Nanobody design against the ribonuclease VapC

A binder at this site on VapC, a ribonuclease from Rhodobacterales, has to cover the nonpolar side chains of a largely helical surface while accommodating the arginines, acidic residues and exposed backbone among them. The binder here is a nanobody of 116 residues. All structures and binding outcomes are predicted from modelled complexes, not measured.

Target sequence: MIILDTNVLSALRRTERAPQVARWLAAQEDAALRITSITIGEIERGIAMQERRDPQFAADLRQWIDRTMLLFGARILPFGADEARIWGRLSARLGHDGADLMIAACALSHDAVIATRNIADFAPTGARLVDPFAAVP

Starting nanobody: QVQLVESGGGLVQPRGSLRLSCAASGFTFSYYWMSWYRQAPGKEREMVSTIGKKGSLTNYSDSVKGRFTISRDNAKNTVYLHMNSLKPEDTAVYYCNAALSPDLPWGQGTQVTVSS

The predicted pose of the binder on its target:
Amino acid sequence: MIILDTNVLSALRRTERAPQVARWLAAQEDAALRITSITIGEIERGIAMQERRDPQFAADLRQWIDRTMLLFGARILPFGADEARIWGRLSARLGHDGADLMIAACALSHDAVIATRNIADFAPTGARLVDPFAAVP
Amino acid sequence: QVQLVESGGGLVQPRGSLRLSCAASGFTFSYYWMSWYRQAPGKEREMVSTIGKKGSLTNYSDSVKGRFTISRDNAKNTVYLHMNSLKPEDTAVYYCNAALSPDLPWGQGTQVTVSS
């Protein structure tokens, strides 16, 4: 099970601009790929922040997130009570409450690997990590 | 050149079946998650089915779930849509394109008409 963080998922929107990520994803089994409900929330927050600055781009992102939700379907992992307990412990230990800790809680709950560009942000959580952007040919 | 060529549409009676094909060329097909879209007269183009790059991850809109089956053959650079139990509301021009990327140009589509 591999959880794609927001940056890796966003690379799928611009496949030609991230060929190393596209190649890495092509090697993975489709059935192993997940995203979290937290990532959906992060994207919705980004869309809402763009609404006044660039309404056409916000509309394009909204279409894109709707398609992403259809594609992943049941492979969008919920943030439930088990994840919330893990998140609370991580938050207390690490001294913050950012969305990365919620994603890490999902990963720890499922014994999953996080595919992320932001290795340093996730490393303190103890989650297993891979950086698809560092796969340079 | 990058091309997507849809085929297999036609006129069919209600509860009938059709198999659509989409032939892709000019790009690395196996990198792309693919979808079938449809556009009825006076309506916006909508995604009806999507398939992952290796063909094992599939999803469907509620309107076609249980009736349509998407598949792909990466050796042939082709995406398929098997449509069963067709209804008049399935009447539309059907297109294939990337699921998550706006990189690919649209083809001409293939007309599906289900008689009422």

Numbering is sequential along each chain, not by an antibody scheme. Every replacement is in the binder, and the residues it contacts are the target's. Each trial is built on and compared with the reference, the best design so far.

Trial 1. Once L100I is made, the predicted interaction with the target is preserved. Leu100 in CDR3 rests against target Leu12, Thr68 and Leu71, with a backbone hydrogen bond to Trp64. Isoleucine keeps these contacts and adds Arg67, so the two isomers appear to serve equally here. The reference is unchanged.

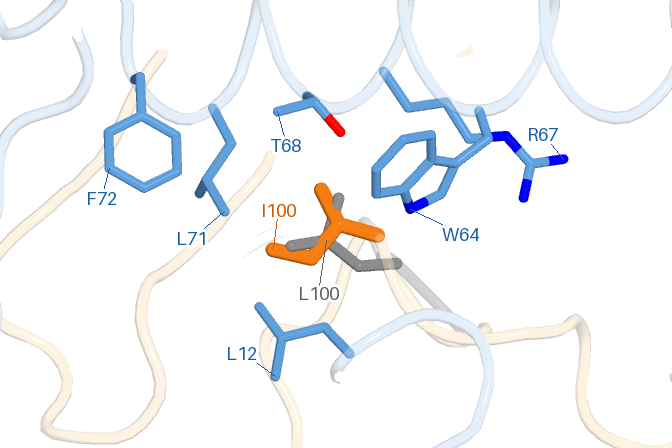
L100I near target Leu12, Trp64, Thr68 and Leu71, with the old side chain gray, the new one orange and target residues blue. Here and below, any dashes link polar atoms that lie close in one sampled model; the description keeps to bonds found in a majority of the models.

Trial 2. G55V with L57R is predicted to make the nanobody bind far worse. In CDR2, the Gly55 backbone hydrogen-bonds to target Asp30, and Leu57 lies against Asp30 and Arg75. The variant cannot be placed reliably, so its contacts are unknown. Valine may strain the loop, or arginine may repel Arg75. Both are dropped.

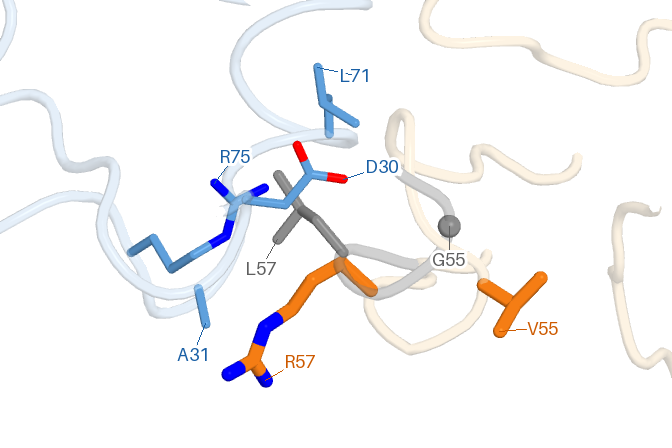
G55V and L57R near target Asp30 and Arg75.

Trial 3. K53M seems to enhance predicted affinity greatly. Lys53 in CDR2 forms a salt bridge with target Asp30 and hydrogen bonds to the backbone of Leu25 and Gln28. Methionine gives these up but still lies against Leu25 and Ala26 and keeps the backbone bond to Asp30. Burying a charge here probably costs more than those polar contacts repay. This design becomes the reference.

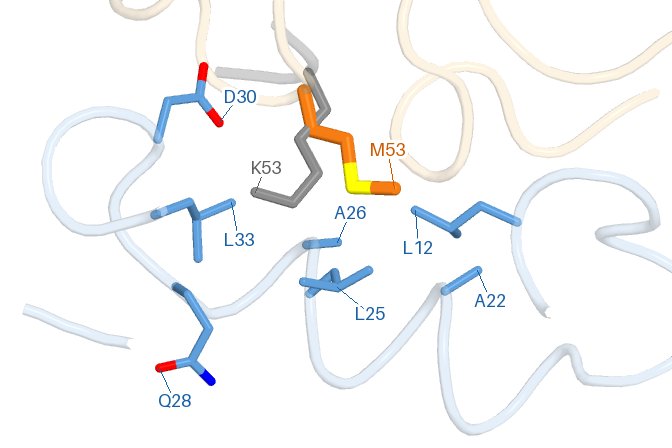
K53M near target Leu25, Ala26, Gln28 and Asp30.

Trial 4. Once G52S and L100I are made, the modelled interaction is undermined. Gly52 in CDR2 only grazes target Asp30 and Leu71, whereas serine hydrogen-bonds to Asp30. Ile100 exchanges contact with Leu71 for Leu12, and binder Met53 loses its backbone bond to Asp30. Trial 1 points suspicion toward the serine, although its background differs. Neither is kept.

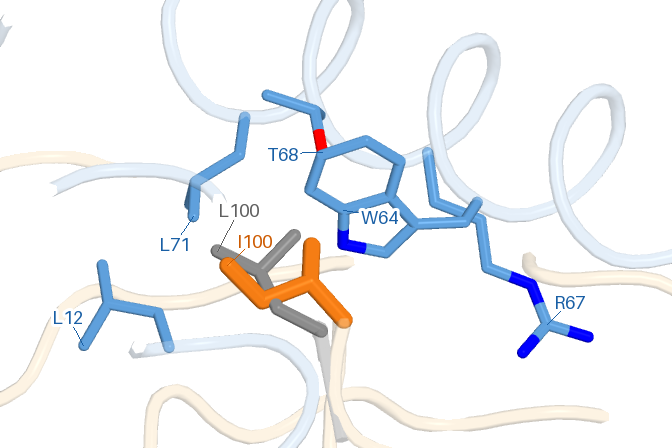
L100I near target Leu12, Trp64, Arg67 and Leu71.

Trial 5. S56L with L57N makes the nanobody bind far worse in the prediction. Leu56 keeps serine's backbone bond to target Asp30 and adds nonpolar bulk beside that carboxylate. Asn57 gains hydrogen bonds to Asp30 and Arg75 but loses leucine's contact with Leu71. Crowding the acid or uncovering Leu71 could outweigh the new bonds. The reference stands.

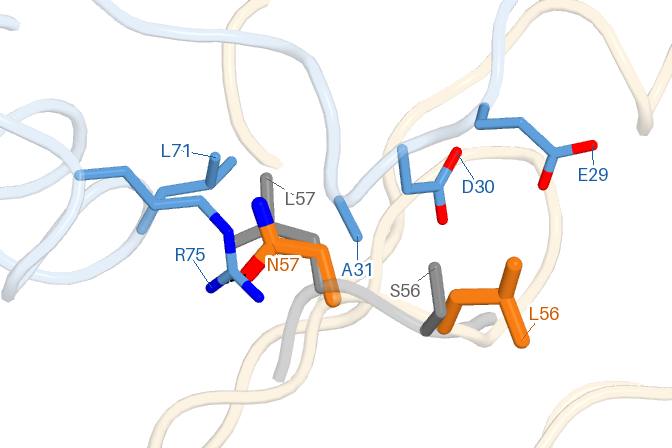
S56L and L57N near target Asp30, Leu71 and Arg75.

Trial 6. L100D seems to diminish computed affinity sharply. Leu100 lies against target Trp64, Arg67, Thr68 and Leu71, while aspartate touches only Leu12 and retains the backbone bond to Trp64. Binder Lys54 also loses its salt bridge to Glu29. A short, charged side chain is probably ill suited to this largely nonpolar patch, and it is discarded.

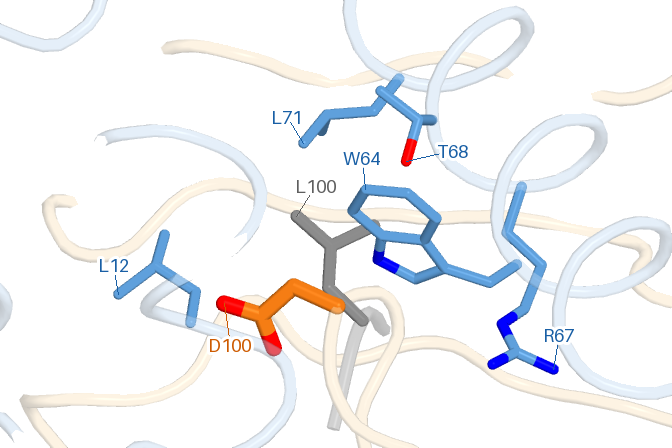
L100D near target Leu12, Trp64, Thr68 and Leu71.

Trial 7. Once S56V and S101L are made, the predicted interaction is severely undermined. Val56 keeps the backbone bond to target Asp30 and presses against that residue. In CDR3, Leu101 lies against Leu12, Arg13 and Thr15, which serine only brushes. The added contacts do not explain the loss, although a nonpolar residue beside Asp30 recalls trial 5. Both serines stay.

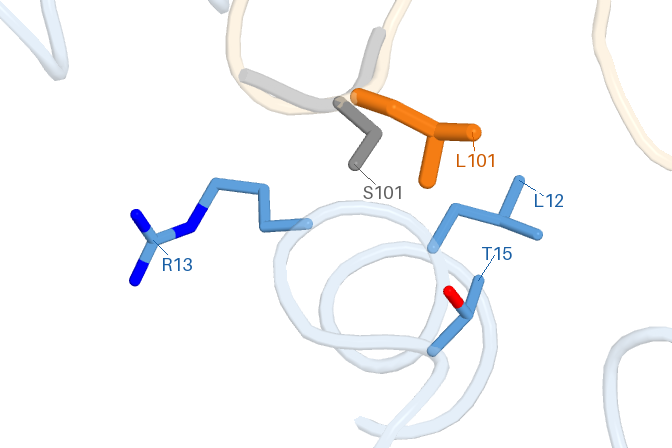
S101L near target Leu12, Arg13 and Thr15.

Trial 8. K54R with L100F is expected to weaken binding. In CDR2, Arg54 lacks lysine's salt bridge to target Glu29 and shifts from Ala27 toward Ala26. Phe100 reaches Leu12 and Phe72, but its backbone bond moves from Trp64 to Arg67, and binder framework residues Tyr37 and Met47 lose contact with Arg67 and Leu70, respectively. The ring may be too bulky, or the lost salt bridge may matter. Neither is kept.

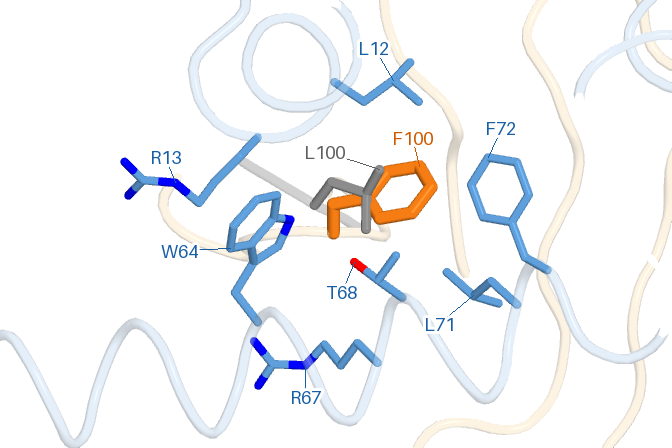
L100F near target Trp64, Arg67, Leu71 and Phe72.

Trial 9. M53A with K54R seems to diminish modelled affinity greatly. Alanine keeps the backbone bond to target Asp30 but cannot reach Leu25 and Ala26 as methionine does. Arg54 retains the Glu29 salt bridge this time. Lost nonpolar contact is a plausible cause, though arginine may contribute. The reference is unchanged.

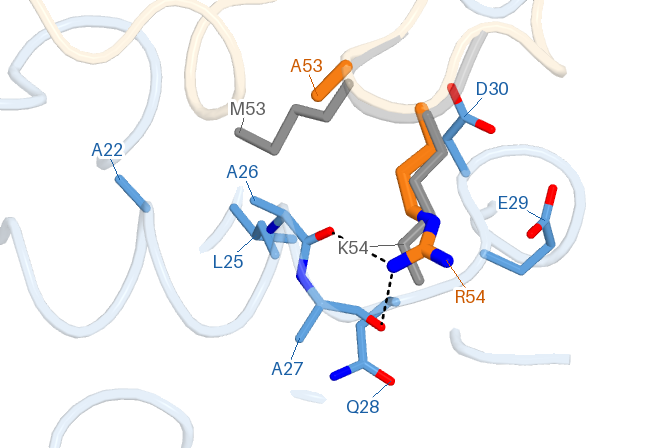
M53A and K54R near target Leu25, Ala26, Glu29 and Asp30.

Trial 10. Once L57I is made, the computed interaction is undermined. Isoleucine still touches target Asp30 and Arg75 but trades Leu71 for Ala31. As in trial 5, position 57 leaves Leu71, which suggests that covering this part of the target matters. Leucine stays.

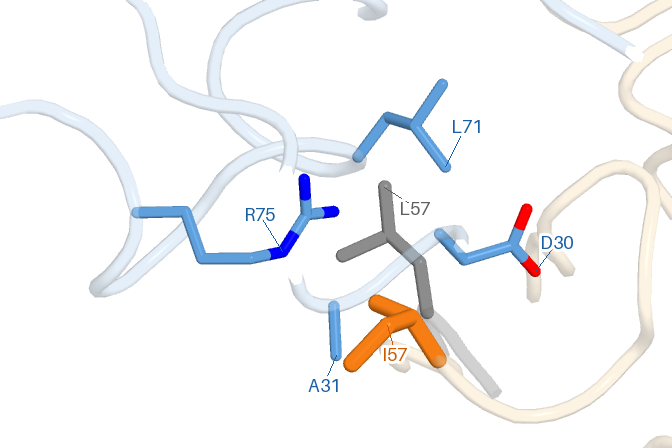
L57I near target Asp30, Ala31, Leu71 and Arg75.

Trial 11. S30L with P102I is predicted to make the nanobody bind better. In CDR1, Leu30 settles against target Ala26, which serine hardly reaches. In CDR3, Pro102 only skims Arg13, whereas Ile102 lies against Arg13 and Arg14 and forms a backbone-to-backbone hydrogen bond with Arg13. Removing proline frees a backbone NH, which may allow that bond. Either replacement could account for the gain, and both enter the reference.

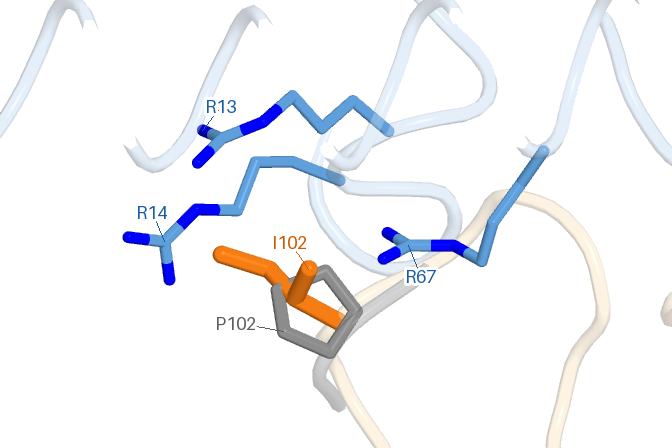
P102I near target Arg13 and Arg14.

Trial 12. T50L with S101T seems to diminish predicted affinity. In CDR2, Leu50 adds target Arg67 to threonine's contacts with Leu70 and Leu71. Thr101 hydrogen-bonds to the backbone of Leu12, Arg13 and Thr15, which serine scarcely touches, while binder Leu100 slips off Leu12. These mostly added contacts do not explain the result. Both are dropped.

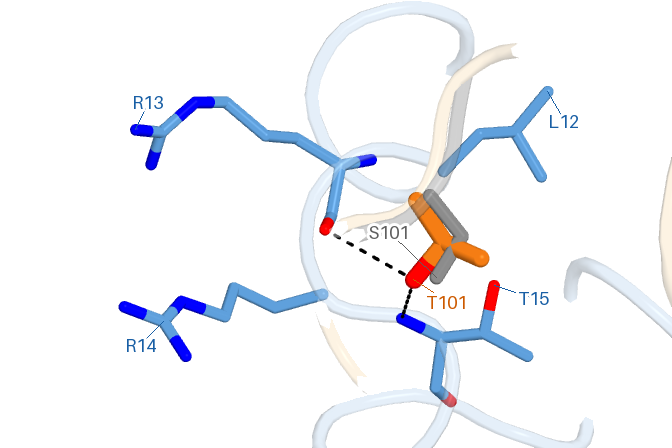
S101T near target Leu12, Arg13 and Thr15.

Trial 13. Once W33V and S101D are made, the modelled interaction is about as strong as in the reference. Trp33 in CDR1 spans target Leu12, Leu33, Leu71 and Phe72, while valine reaches only Leu71. Asp101 gains hydrogen bonds to Leu12 and Thr15, and binder Asp103 forms a salt bridge with Arg14. Polar gains may offset the lost ring, but the effects are not separated. The reference stands.

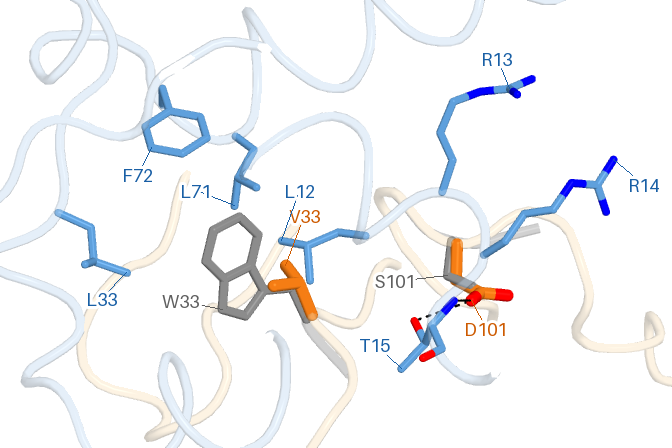
W33V and S101D near target Leu12, Thr15, Leu33, Leu71 and Phe72.

Trial 14. G52F with L57E is expected to strengthen binding. Where glycine offers almost no contact, Phe52 lies against target Asp30, Leu33, Leu71, Phe72 and Arg75. Glu57 leaves Leu71 but forms a salt bridge with Arg75, and binder Ser56 and Thr58 gain hydrogen bonds to Asp30 and Arg75, respectively. The ring plausibly takes over covering Leu71, freeing position 57 to pair charges. Neither is tested alone, and both enter the reference.

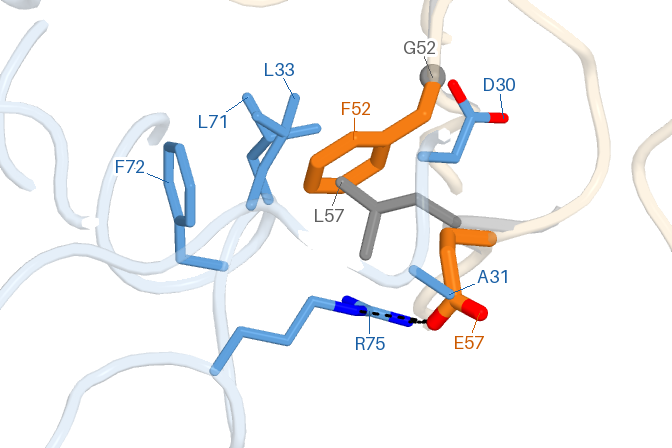
G52F and L57E near target Leu33, Leu71, Phe72 and Arg75.

Trial 15. T58Q seems to leave computed affinity intact. Thr58 in CDR2 hydrogen-bonds through its backbone to target Arg75, whereas Gln58 makes only glancing contact. That bond apparently contributes little. Threonine stays.

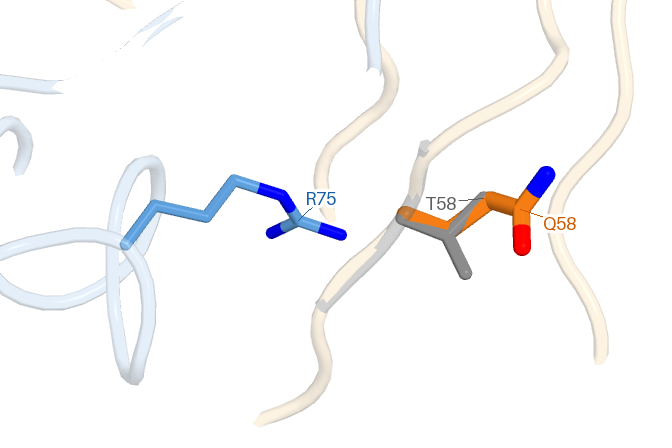
T58Q near target Arg75.

Trial 16. Once T50G and I102L are made, the predicted interaction is preserved. Glycine gives up most of threonine's contact with target Leu71. Leu102 no longer rests against Arg13 but keeps the backbone bond to it and the contact with Arg14, adding a hydrogen bond there. The backbone at 102 may matter more than side-chain branching. The reference is unchanged.

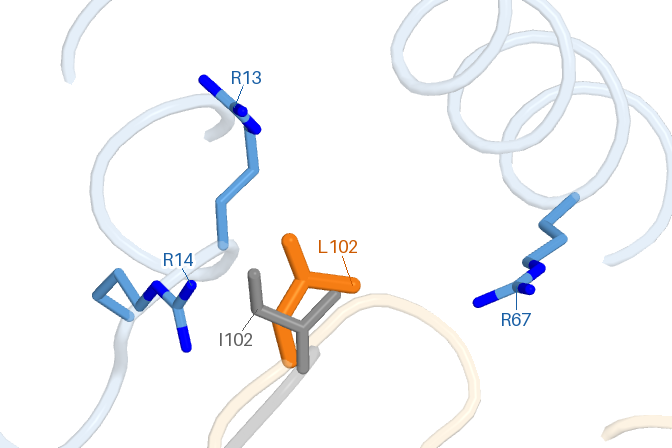
I102L near target Arg13 and Arg14.

The best design is that of trial 14, carrying S30L, G52F, K53M, L57E and P102I. It has a confidently modelled interface and is predicted to bind far better than the start.

Final nanobody: QVQLVESGGGLVQPRGSLRLSCAASGFTFLYYWMSWYRQAPGKEREMVSTIFMKGSETNYSDSVKGRFTISRDNAKNTVYLHMNSLKPEDTAVYYCNAALSIDLPWGQGTQVTVSS

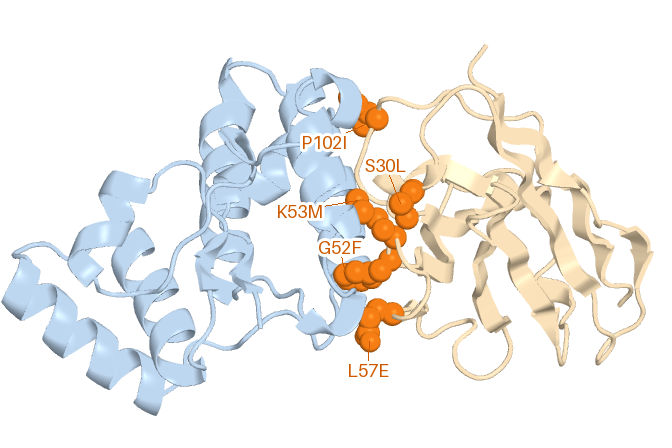
The final complex, with the target pale blue, the binder pale orange and side chains that differ from the start as orange spheres.

The predictions favor nonpolar cover for the target's nonpolar patches. The clearest cases are binder Met53 against target Leu25 and Ala26, and a leucine or isoleucine at binder position 100 near Trp64, Thr68 and Leu71. Binder Phe52 and Trp33 share the patch around Leu71 and Phe72, although the tryptophan can be traded away alongside S101D.

At the polar margins, the favored design pairs binder Lys54 with target Glu29 and, with Phe52 present, binder Glu57 with Arg75. Binder Gly55 and Ser56 hold target Asp30, while binder Ile102 bonds to the Arg13 backbone and binder Leu30 covers Ala26. Much of this evidence comes from paired replacements.

The predictions disfavor lysine at binder position 53, aspartate at 100, and isoleucine at 57 when Phe52 is absent. Pairs that include nonpolar bulk at 55 or 56, arginine at 54 or alanine at 53 also fare poorly. Extra hydrogen bonds alone are no reliable sign of better predicted binding.